Side-chain swaps in a minibinder for the NURF301 bromodomain

The target is the bromodomain of the nucleosome-remodeling factor subunit NURF301 from Drosophila melanogaster.

Target sequence: KLTSNDVEELKNLIKQMQLHKSAWPFMEPVDPKEAPDYYKVIKEPMDLKRMEIKLESNTYTKLSEFIGDMTKIFDNCRYYNPKESSFYKCAEALESYFVQKIKNF

Starting binder sequence: GWRALARHVRNKLAGSLPKIKDPKTRASAKSVIAQLDAKINSGVPDGDVSEEFDRLLQSLYLQVVAIIYKVDKELARSLLRRYRKVNQ

Predicted complex (target, then binder):
Amino acid sequence: KLTSNDVEELKNLIKQMQLHKSAWPFMEPVDPKEAPDYYKVIKEPMDLKRMEIKLESNTYTKLSEFIGDMTKIFDNCRYYNPKESSFYKCAEALESYFVQKIKNF
Amino acid sequence: GWRALARHVRNKLAGSLPKIKDPKTRASAKSVIAQLDAKINSGVPDGDVSEEFDRLLQSLYLQVVAIIYKVDKELARSLLRRYRKVNQ
């Protein structure tokens, strides 16, 4: 369902997401040394580096799979972190950016 | 099928209209509702649809999410989660 042009557009979107000022908490997997209980609580971890790898390896065949992984990033962050935390605020900002970008896809 | 999902998101957008104050956004919402209604009332069967028709529905669905997100983030998130579930 995703064409090679679609995949290229999604690669560009991931690059834009990675450059966003609020992307820094989501660039790579959560470090278990910094959050020892994270992987007990979060059953479907996701991050922008993993998504980039999945795009480069043609793992995504449908847009819904890509959107699913992106929403995991935001949902996991809001679940694990307090609403007033900088992590939660970054998820809110980056989600707003994502929704605006994906509407044109 | 596709008609049930299209009707669901169309109804959610219509129910959000009172919250949409920006005239440009309001006009976009009405346009998207009209386009969804045209598809829903068409003779296209609920079964498999052409790739072209499916991409038109995808575009309308994502536009609905973006519009609702401006006035009701939780509803928009709910629609995104439903989109992912239906298309898996």
């Amino acid at each position: 369902k995703l064409t090679s042009n679609d995949v290229e557009e999604l690669k560009n979107l991931i690059k834009q997401m990675q450059l966003h000022k609020s992307a820094w908490p989501f660039m790579e997997p959560v470090d278990p040394k910094e959050a020892p209980d994270y992987y007990k609580v979060i059953k479907e971890p996701m991050d922008l580096k993993r998504m980039e790898i999945k795009l480069e390896s043609n793992t995504y065949t449908k847009l819904s799979e890509f959107i699913g992984d992106m929403t995991k990033i935001f949902d996991n962050c809001r679940y694990y972190n307090p609403k007033e935390s900088s992590f939660y605020k970054c998820a809110e900002a980056l989600e707003s950016y994502f929704v605006q970008k994906i509407k044109n896809f | 099928g596709w008609r049930a999902l299209a009707r669901h998101v169309r109804n959610k957008l219509a129910g959000s209209l009172p919250k949409i104050k920006d005239p440009k956004t309001r006009a976009s919402a009405k346009s998207v509702i009209a386009q969804l209604d045209a598809k829903i009332n068409s003779g296209v069967p609920d079964g498999d649809v052409s790739e072209e028709f499916d991409r038109l529905l995808q575009s309308l669905y994502l536009q609905v999410v973006a519009i609702i997100y401006k006035v009701d983030k939780e509803l928009a998130r709910s629609l995104l989660r439903r989109y992912r579930k239906v298309n898996q």

All structures and binding effects described here were predicted by computer, and none was measured in a laboratory.

The first variant carried R55->V and was predicted to bind more weakly than the starting design. In helix 3 of the binder, R55 had formed a salt bridge with the target's D6. Valine, short and uncharged, made no lasting contact, so losing that charge pair probably explains the decline. The starting design remained the current lead.

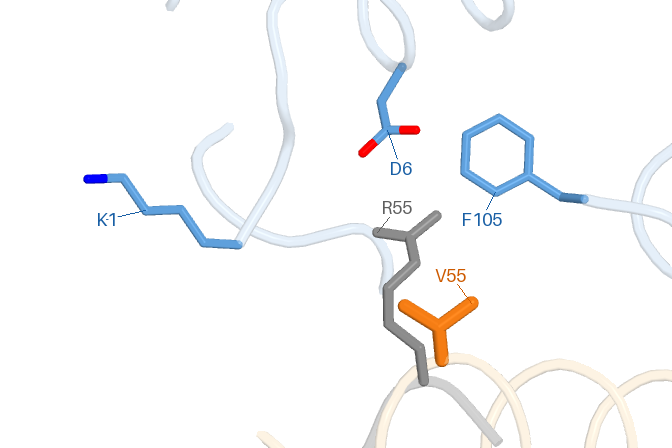
R55->V, with the old side chain in gray, the new one in orange, and target residues K1, D6 and F105 in blue. In every panel, a dashed line is a polar contact in that particular model; the text follows the consensus of the predictions, so the two can differ.

Q88->E, at the binder's C-terminal tip, left predicted binding about the same. Q88 had only grazed the target's K62, and glutamate found no steady partner. The neighboring binder residue N87 lost a backbone hydrogen bond to the target's S64, apparently at little cost. The swap was not kept.

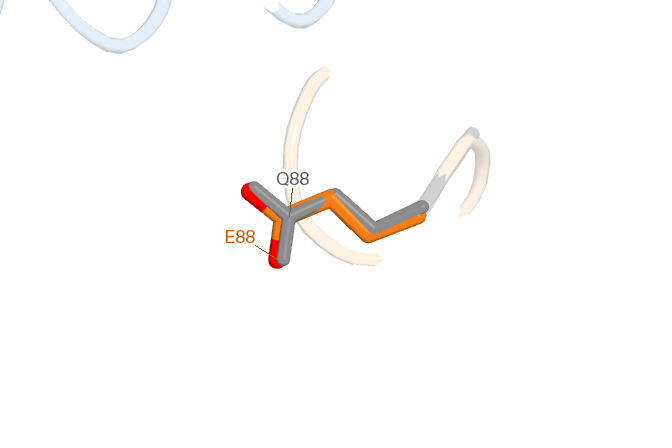
Q88->E, with no target residue near enough to be drawn.

The variant D54->G + R77->V + N87->Q was expected to be a far weaker binder. In the lead, D54 had paired with the target's K1, R77 in helix 4 had formed salt bridges with the target's E92 and E95, and N87 had made backbone hydrogen bonds with the target's K62 and S64. The variant could not be placed reliably on the target. Removing charge pairs from both helices is a plausible cause, though no single swap could be blamed.

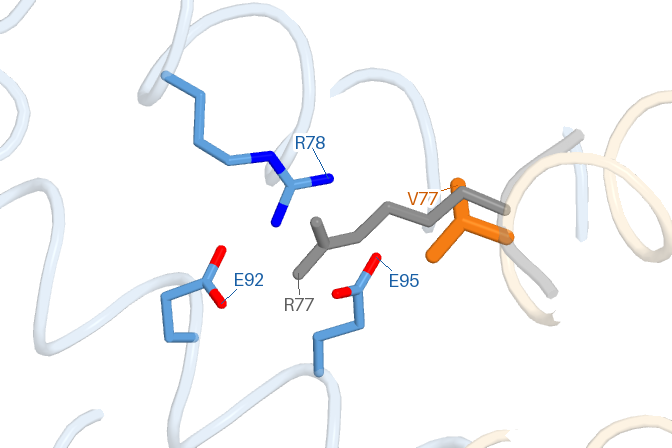
R77->V beside target residues R78, E92 and E95.

The variant W2->F + D54->E + Y83->W was expected to be a stronger binder, and it became the current lead. In helix 4, Y83 had rested against the target's S64 and I67, and the larger tryptophan reached the target's L63 as well. The binder's L80 and R84 also settled against that same I67. Position 2, in helix 1, had no stable contact before or after, while the salt bridges from binder positions 54 and 81 were lost. Fuller coverage of a hydrophobic patch seems the likeliest benefit, although the swaps were not separated here.

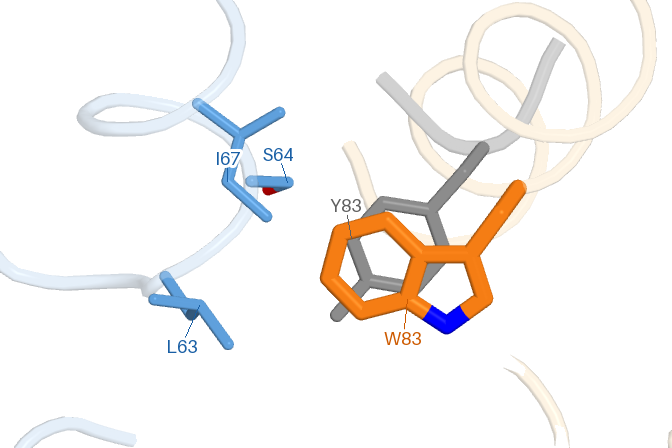
Y83->W beside target residues L63, S64 and I67.

With L62->D + A66->S + R77->K, the design was predicted to bind far more weakly than the new lead. The binder's L62 and A66, in helix 3, had lain against the target's K103, while R77 had paired with the target's E92 and E95. No trustworthy arrangement of the complex emerged. Aspartate might look like a good partner for lysine, but much of a lysine side chain is hydrocarbon, which may be better served here by nonpolar neighbors.

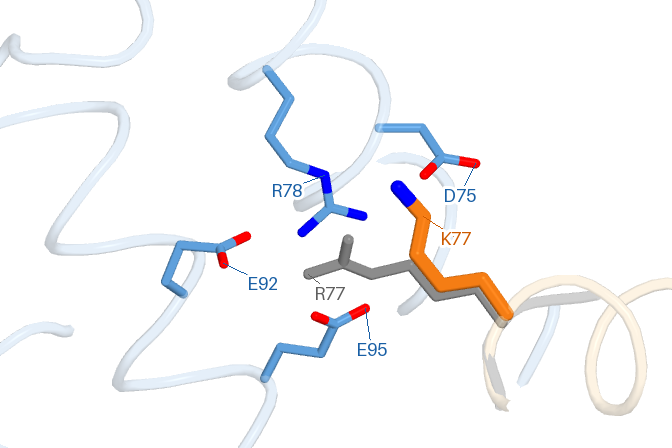
R77->K with target residues D75, R78, E92 and E95, the variant superimposed on the earlier design's pose.

L80->Y + R84->Q + N87->H, all in helix 4, gave a design expected to be a much weaker binder. L80 had touched the target's I67, R84 had covered the target's I67 and G68, and N87 had made a backbone hydrogen bond to the target's S64. None of the replacements held a steady contact. A bulky tyrosine and a polar glutamine may have fitted this close-packed patch poorly, but their separate effects are unknown.

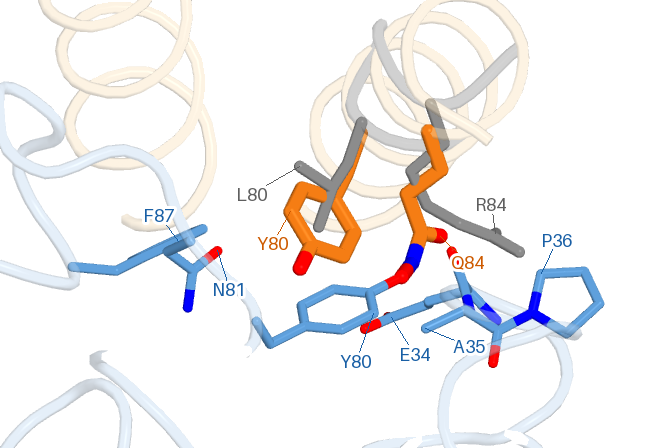
R84->Q + L80->Y with target residues E34, A35, P36, Y80, N81 and F87, the old binder superimposed on the new pose.

Next came S59->L + W83->K + R84->L, which was predicted to bind more weakly. The binder's W83 and R84 had together covered the target's L63, S64, I67 and G68, whereas K83 and L84 merely brushed S64. In helix 3, L59 gained contact with the target's N104, and the binder's R81 regained its salt bridge to the target's D75. Those gains apparently did not make up for the lost packing and for the backbone hydrogen bonds lost by the binder's N87 and Q88.

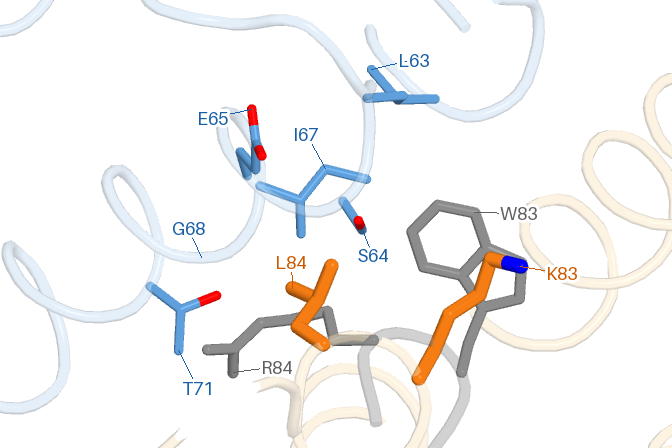
R84->L + W83->K among target residues L63, S64, E65, I67, G68 and T71.

The single swap R55->P was expected to make a weaker binder. As with valine, the salt bridge to the target's D6 disappeared and the new residue found nothing to hold. Proline can also distort a helix, but the lost charge pair is the simplest explanation that fits both variants.

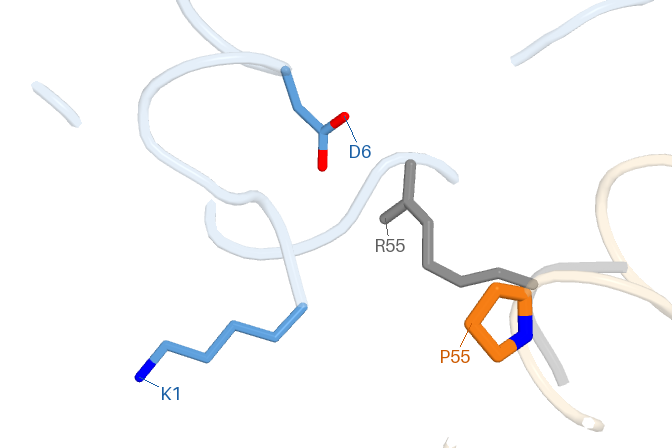
R55->P near target residues K1 and D6.

With R84->I alone, the design was predicted to bind more tightly, and it took over as the current lead. Isoleucine met the same target residues as arginine had, I67 and G68. Glycine has no side chain, so the surface beside I67 probably suits a compact hydrophobic group better than a long, charged one. Elsewhere, the binder's L62 gained contact with the target's I67, and R81 paired with the target's D75. Leucine at position 84 had not packed this way, perhaps because of its shape or because that variant also lacked W83.

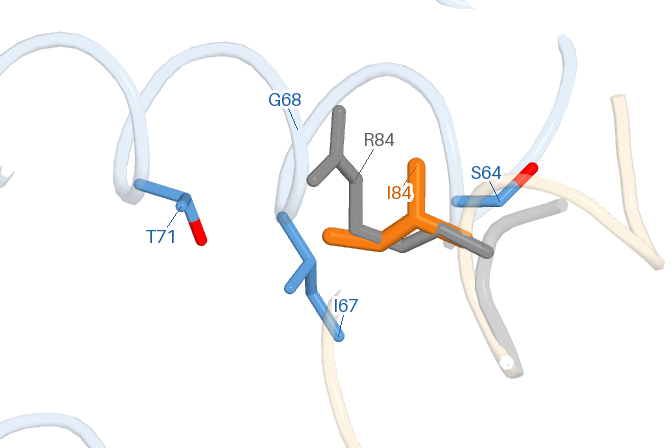
R84->I beside target residues S64, I67, G68 and T71.

W83->A produced a design predicted to bind more weakly than this lead. Tryptophan had spanned the target's L63, S64 and I67, and alanine's methyl group kept none of those contacts. In helix 3, the binder's Q58 and Q63 also lost contacts with the target's F105 and K103, respectively. Because the swap came alone, it is direct support for the value of the large ring at position 83.

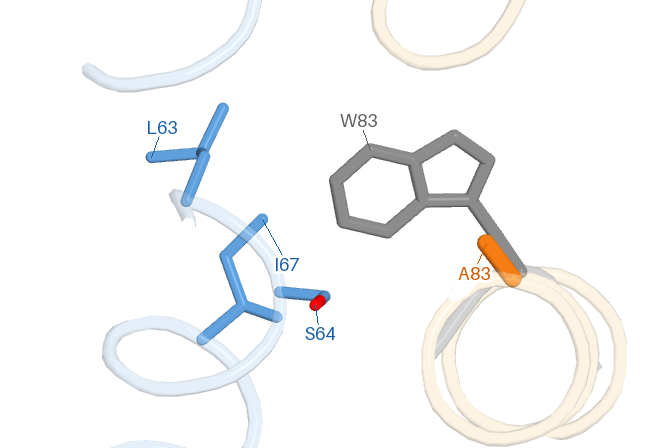
W83->A beside target residues L63, S64 and I67.

A weaker binder was expected from R77->K + R81->T + I84->V. Lysine at position 77 still lay against the target's E95 but lost arginine's salt bridges to both E92 and E95. T81 gave up the pairing with the target's D75, while V84 stayed on the target's I67 and G68. Arginine's broad charged tip may span neighboring glutamates better than lysine's can, although the other swaps could have contributed.

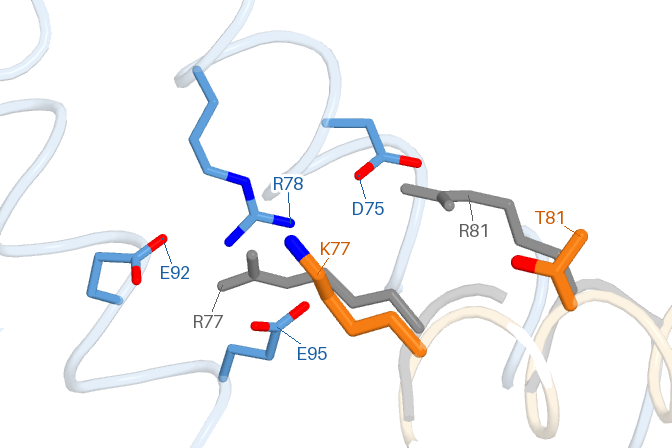
R77->K + R81->T facing target residues D75, R78, E92 and E95.

Predicted binding was essentially unchanged by Q63->R + R81->K + N87->H, and the lead stood. Each new residue took over its predecessor's role: R63 leaned on the target's K103, K81 paired with the target's D75, and H87 kept the backbone hydrogen bond to the target's S64. An added contact between the binder's L80 and the target's I102 brought no clear benefit.

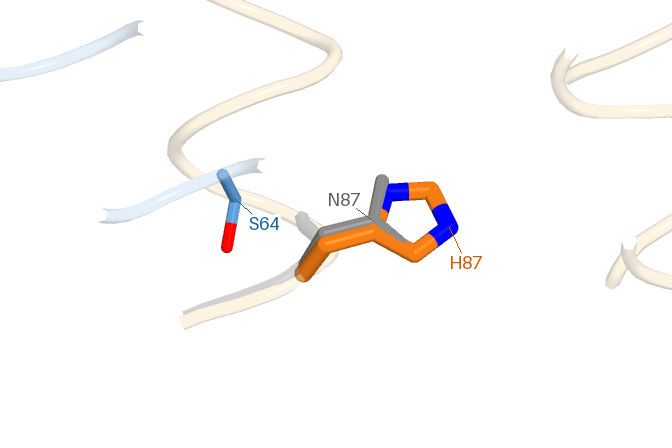
N87->H next to target residue S64.

The variant K73->Y was predicted to bind more weakly. Near the beginning of helix 4, K73 had formed a salt bridge with the target's E92, which the neutral tyrosine only skimmed. The binder's Q58 also lost its hydrogen bond to the backbone of the target's F105. This acidic spot appears to prefer a positive charge to an aromatic ring.

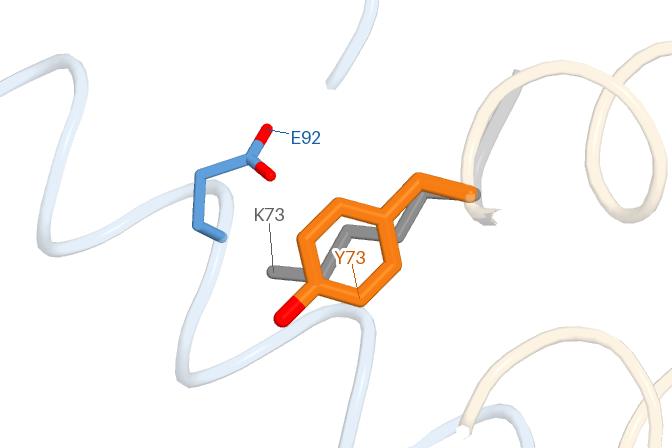
K73->Y next to target residue E92.

In helix 3, L62->S + A66->I + Y69->L yielded what was expected to be a far weaker binder. L62 had nestled among the target's I67, I102 and K103, with A66 also against K103. Y69 had lain along the target's E95, S96 and V99, hydrogen bonding to E95. The variant had no dependable modelled position, so the causes are conjecture: serine offers little hydrophobic surface, isoleucine may crowd a space that fits alanine, and leucine lacks tyrosine's ring and hydroxyl.

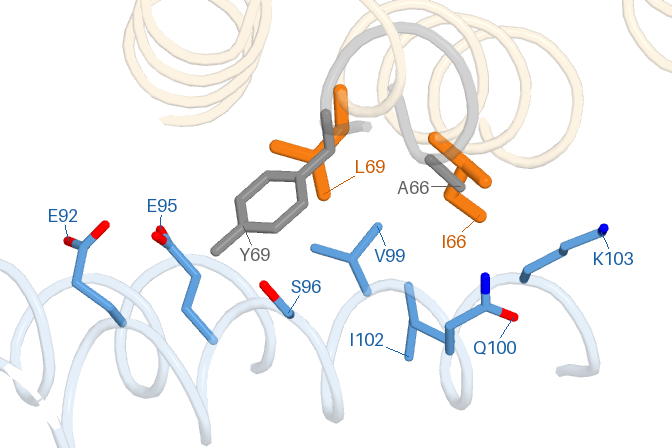
Y69->L + A66->I with target residues E92, E95, S96, V99, Q100, I102 and K103.

After R81->G, the design was predicted to bind about as tightly as the lead, and the swap was not carried forward. Glycine lost the salt bridge to the target's D75, but it also removed a positive charge from beside the target's R78. The attraction and repulsion may have roughly cancelled. This suggests that the earlier decline with R77->K + R81->T + I84->V owed more to position 77 or 84.

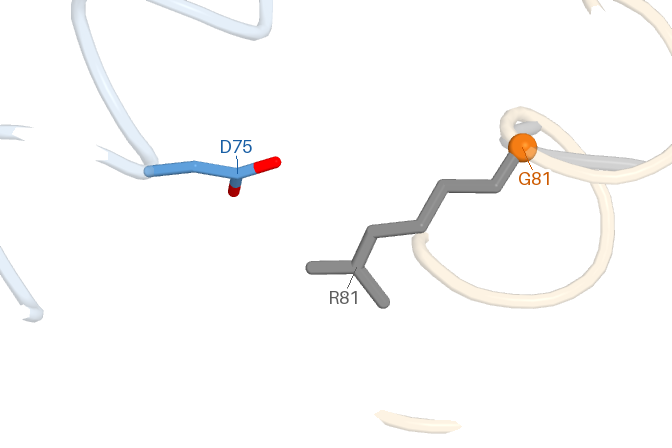
R81->G near target residue D75.

The combination E54->H + L62->H + L80->R was predicted to bind far more weakly. In the lead, E54 had paired with the target's K1, and both leucines had pressed against the target's I67. The prediction settled on no reliable complex. Putting polar and charged groups into that hydrophobic contact probably disrupted it, and the loss of the negative charge at position 54 may have added to the cost.

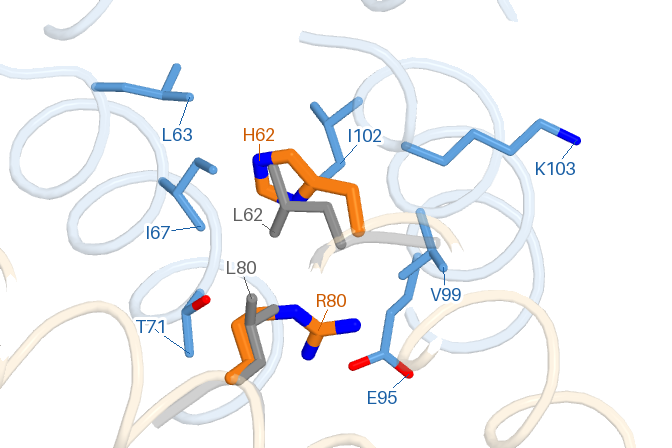
L62->H + L80->R with target residues L63, I67, T71, E95, V99, I102 and K103, the variant superimposed on the earlier design's pose.

S59->Q + K73->N + R77->F was expected to give a much weaker binder. Q59 gained packing and a backbone hydrogen bond at the target's F105. However, N73 scarcely reached the target's E92, and F77 lay against the target's E95 with no charge to offer, so the salt bridges to both glutamates from these positions were gone. The binder's Y69 lost its hold on E95 too. Although the binder's R81 picked up a salt bridge to E95, it apparently could not stand in for the original arrangement.

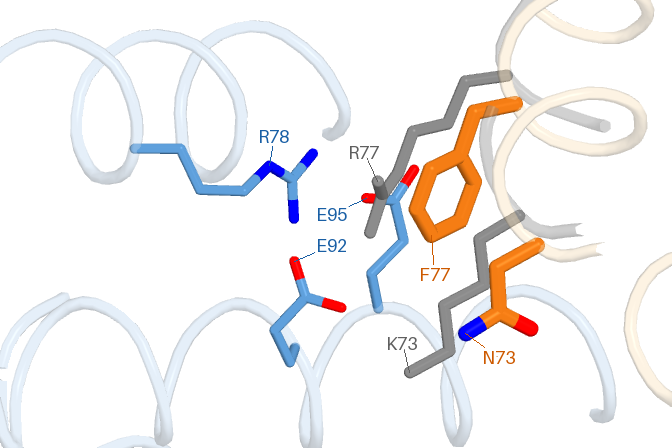
R77->F + K73->N facing target residues R78, E92 and E95.

The design carrying L62->D + R77->A + R81->Q was predicted to bind far more weakly. It replaced the leucine that had met the target's I67, I102 and K103, along with the arginines that had paired with the target's E92, E95 and D75, and it could not be positioned with confidence. Since the binder had tolerated glycine at position 81, the swaps at 62 and 77 are the likelier causes.

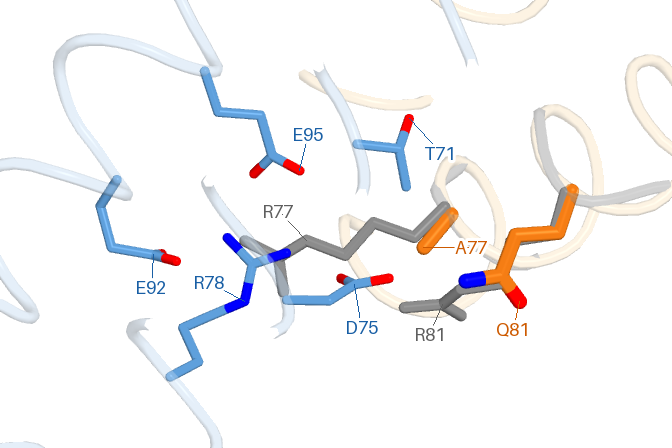
R77->A + R81->Q with target residues T71, D75, R78, E92 and E95, the variant superimposed on the earlier design's pose.

The best design overall carried W2->F + D54->E + Y83->W + R84->I. It was predicted to bind far more tightly than the starting design, and its interface was modelled with confidence.

Final binder sequence: GFRALARHVRNKLAGSLPKIKDPKTRASAKSVIAQLDAKINSGVPDGDVSEEFERLLQSLYLQVVAIIYKVDKELARSLLRRWIKVNQ

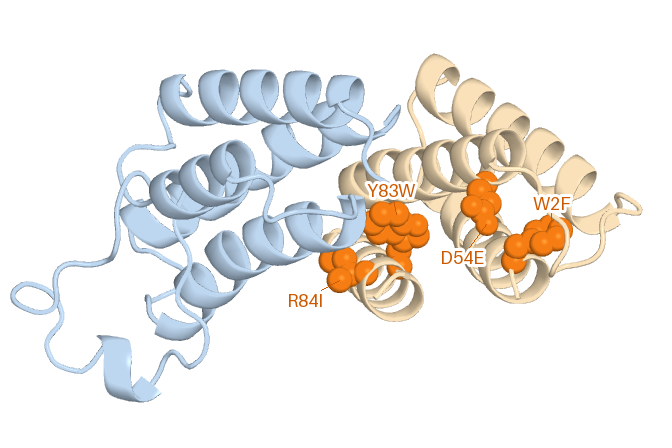
The whole final complex, with the target in pale blue, the binder in pale orange, and side chains that differ from the start as orange spheres.

For this target, the predictions favor a binder whose helices 3 and 4 cover the hydrophobic surface around the target's I67. That calls for a large aromatic residue at binder position 83, with tryptophan the best of those tried, and a compact hydrophobic one such as isoleucine at 84, over the target's G68. They also favor keeping the binder's L62 and L80, the small A66, and Y69 along the target's E95, S96 and V99, though these positions were changed only alongside others.

Around that patch, the predictions favor positive side chains facing the target's acidic ones: arginine at binder position 55 for D6, lysine at 73 for E92, and arginine at 77 for E92 and E95, with the evidence for 77 coming from combined swaps. Binder positions 81 and 88 appear tolerant, and 63 and 87 accepted replacements that preserved their contacts. The changes to avoid are shrinking the ring at 83, removing the positive charge at 55, 73 or 77, and placing polar or charged side chains at 62 or 80.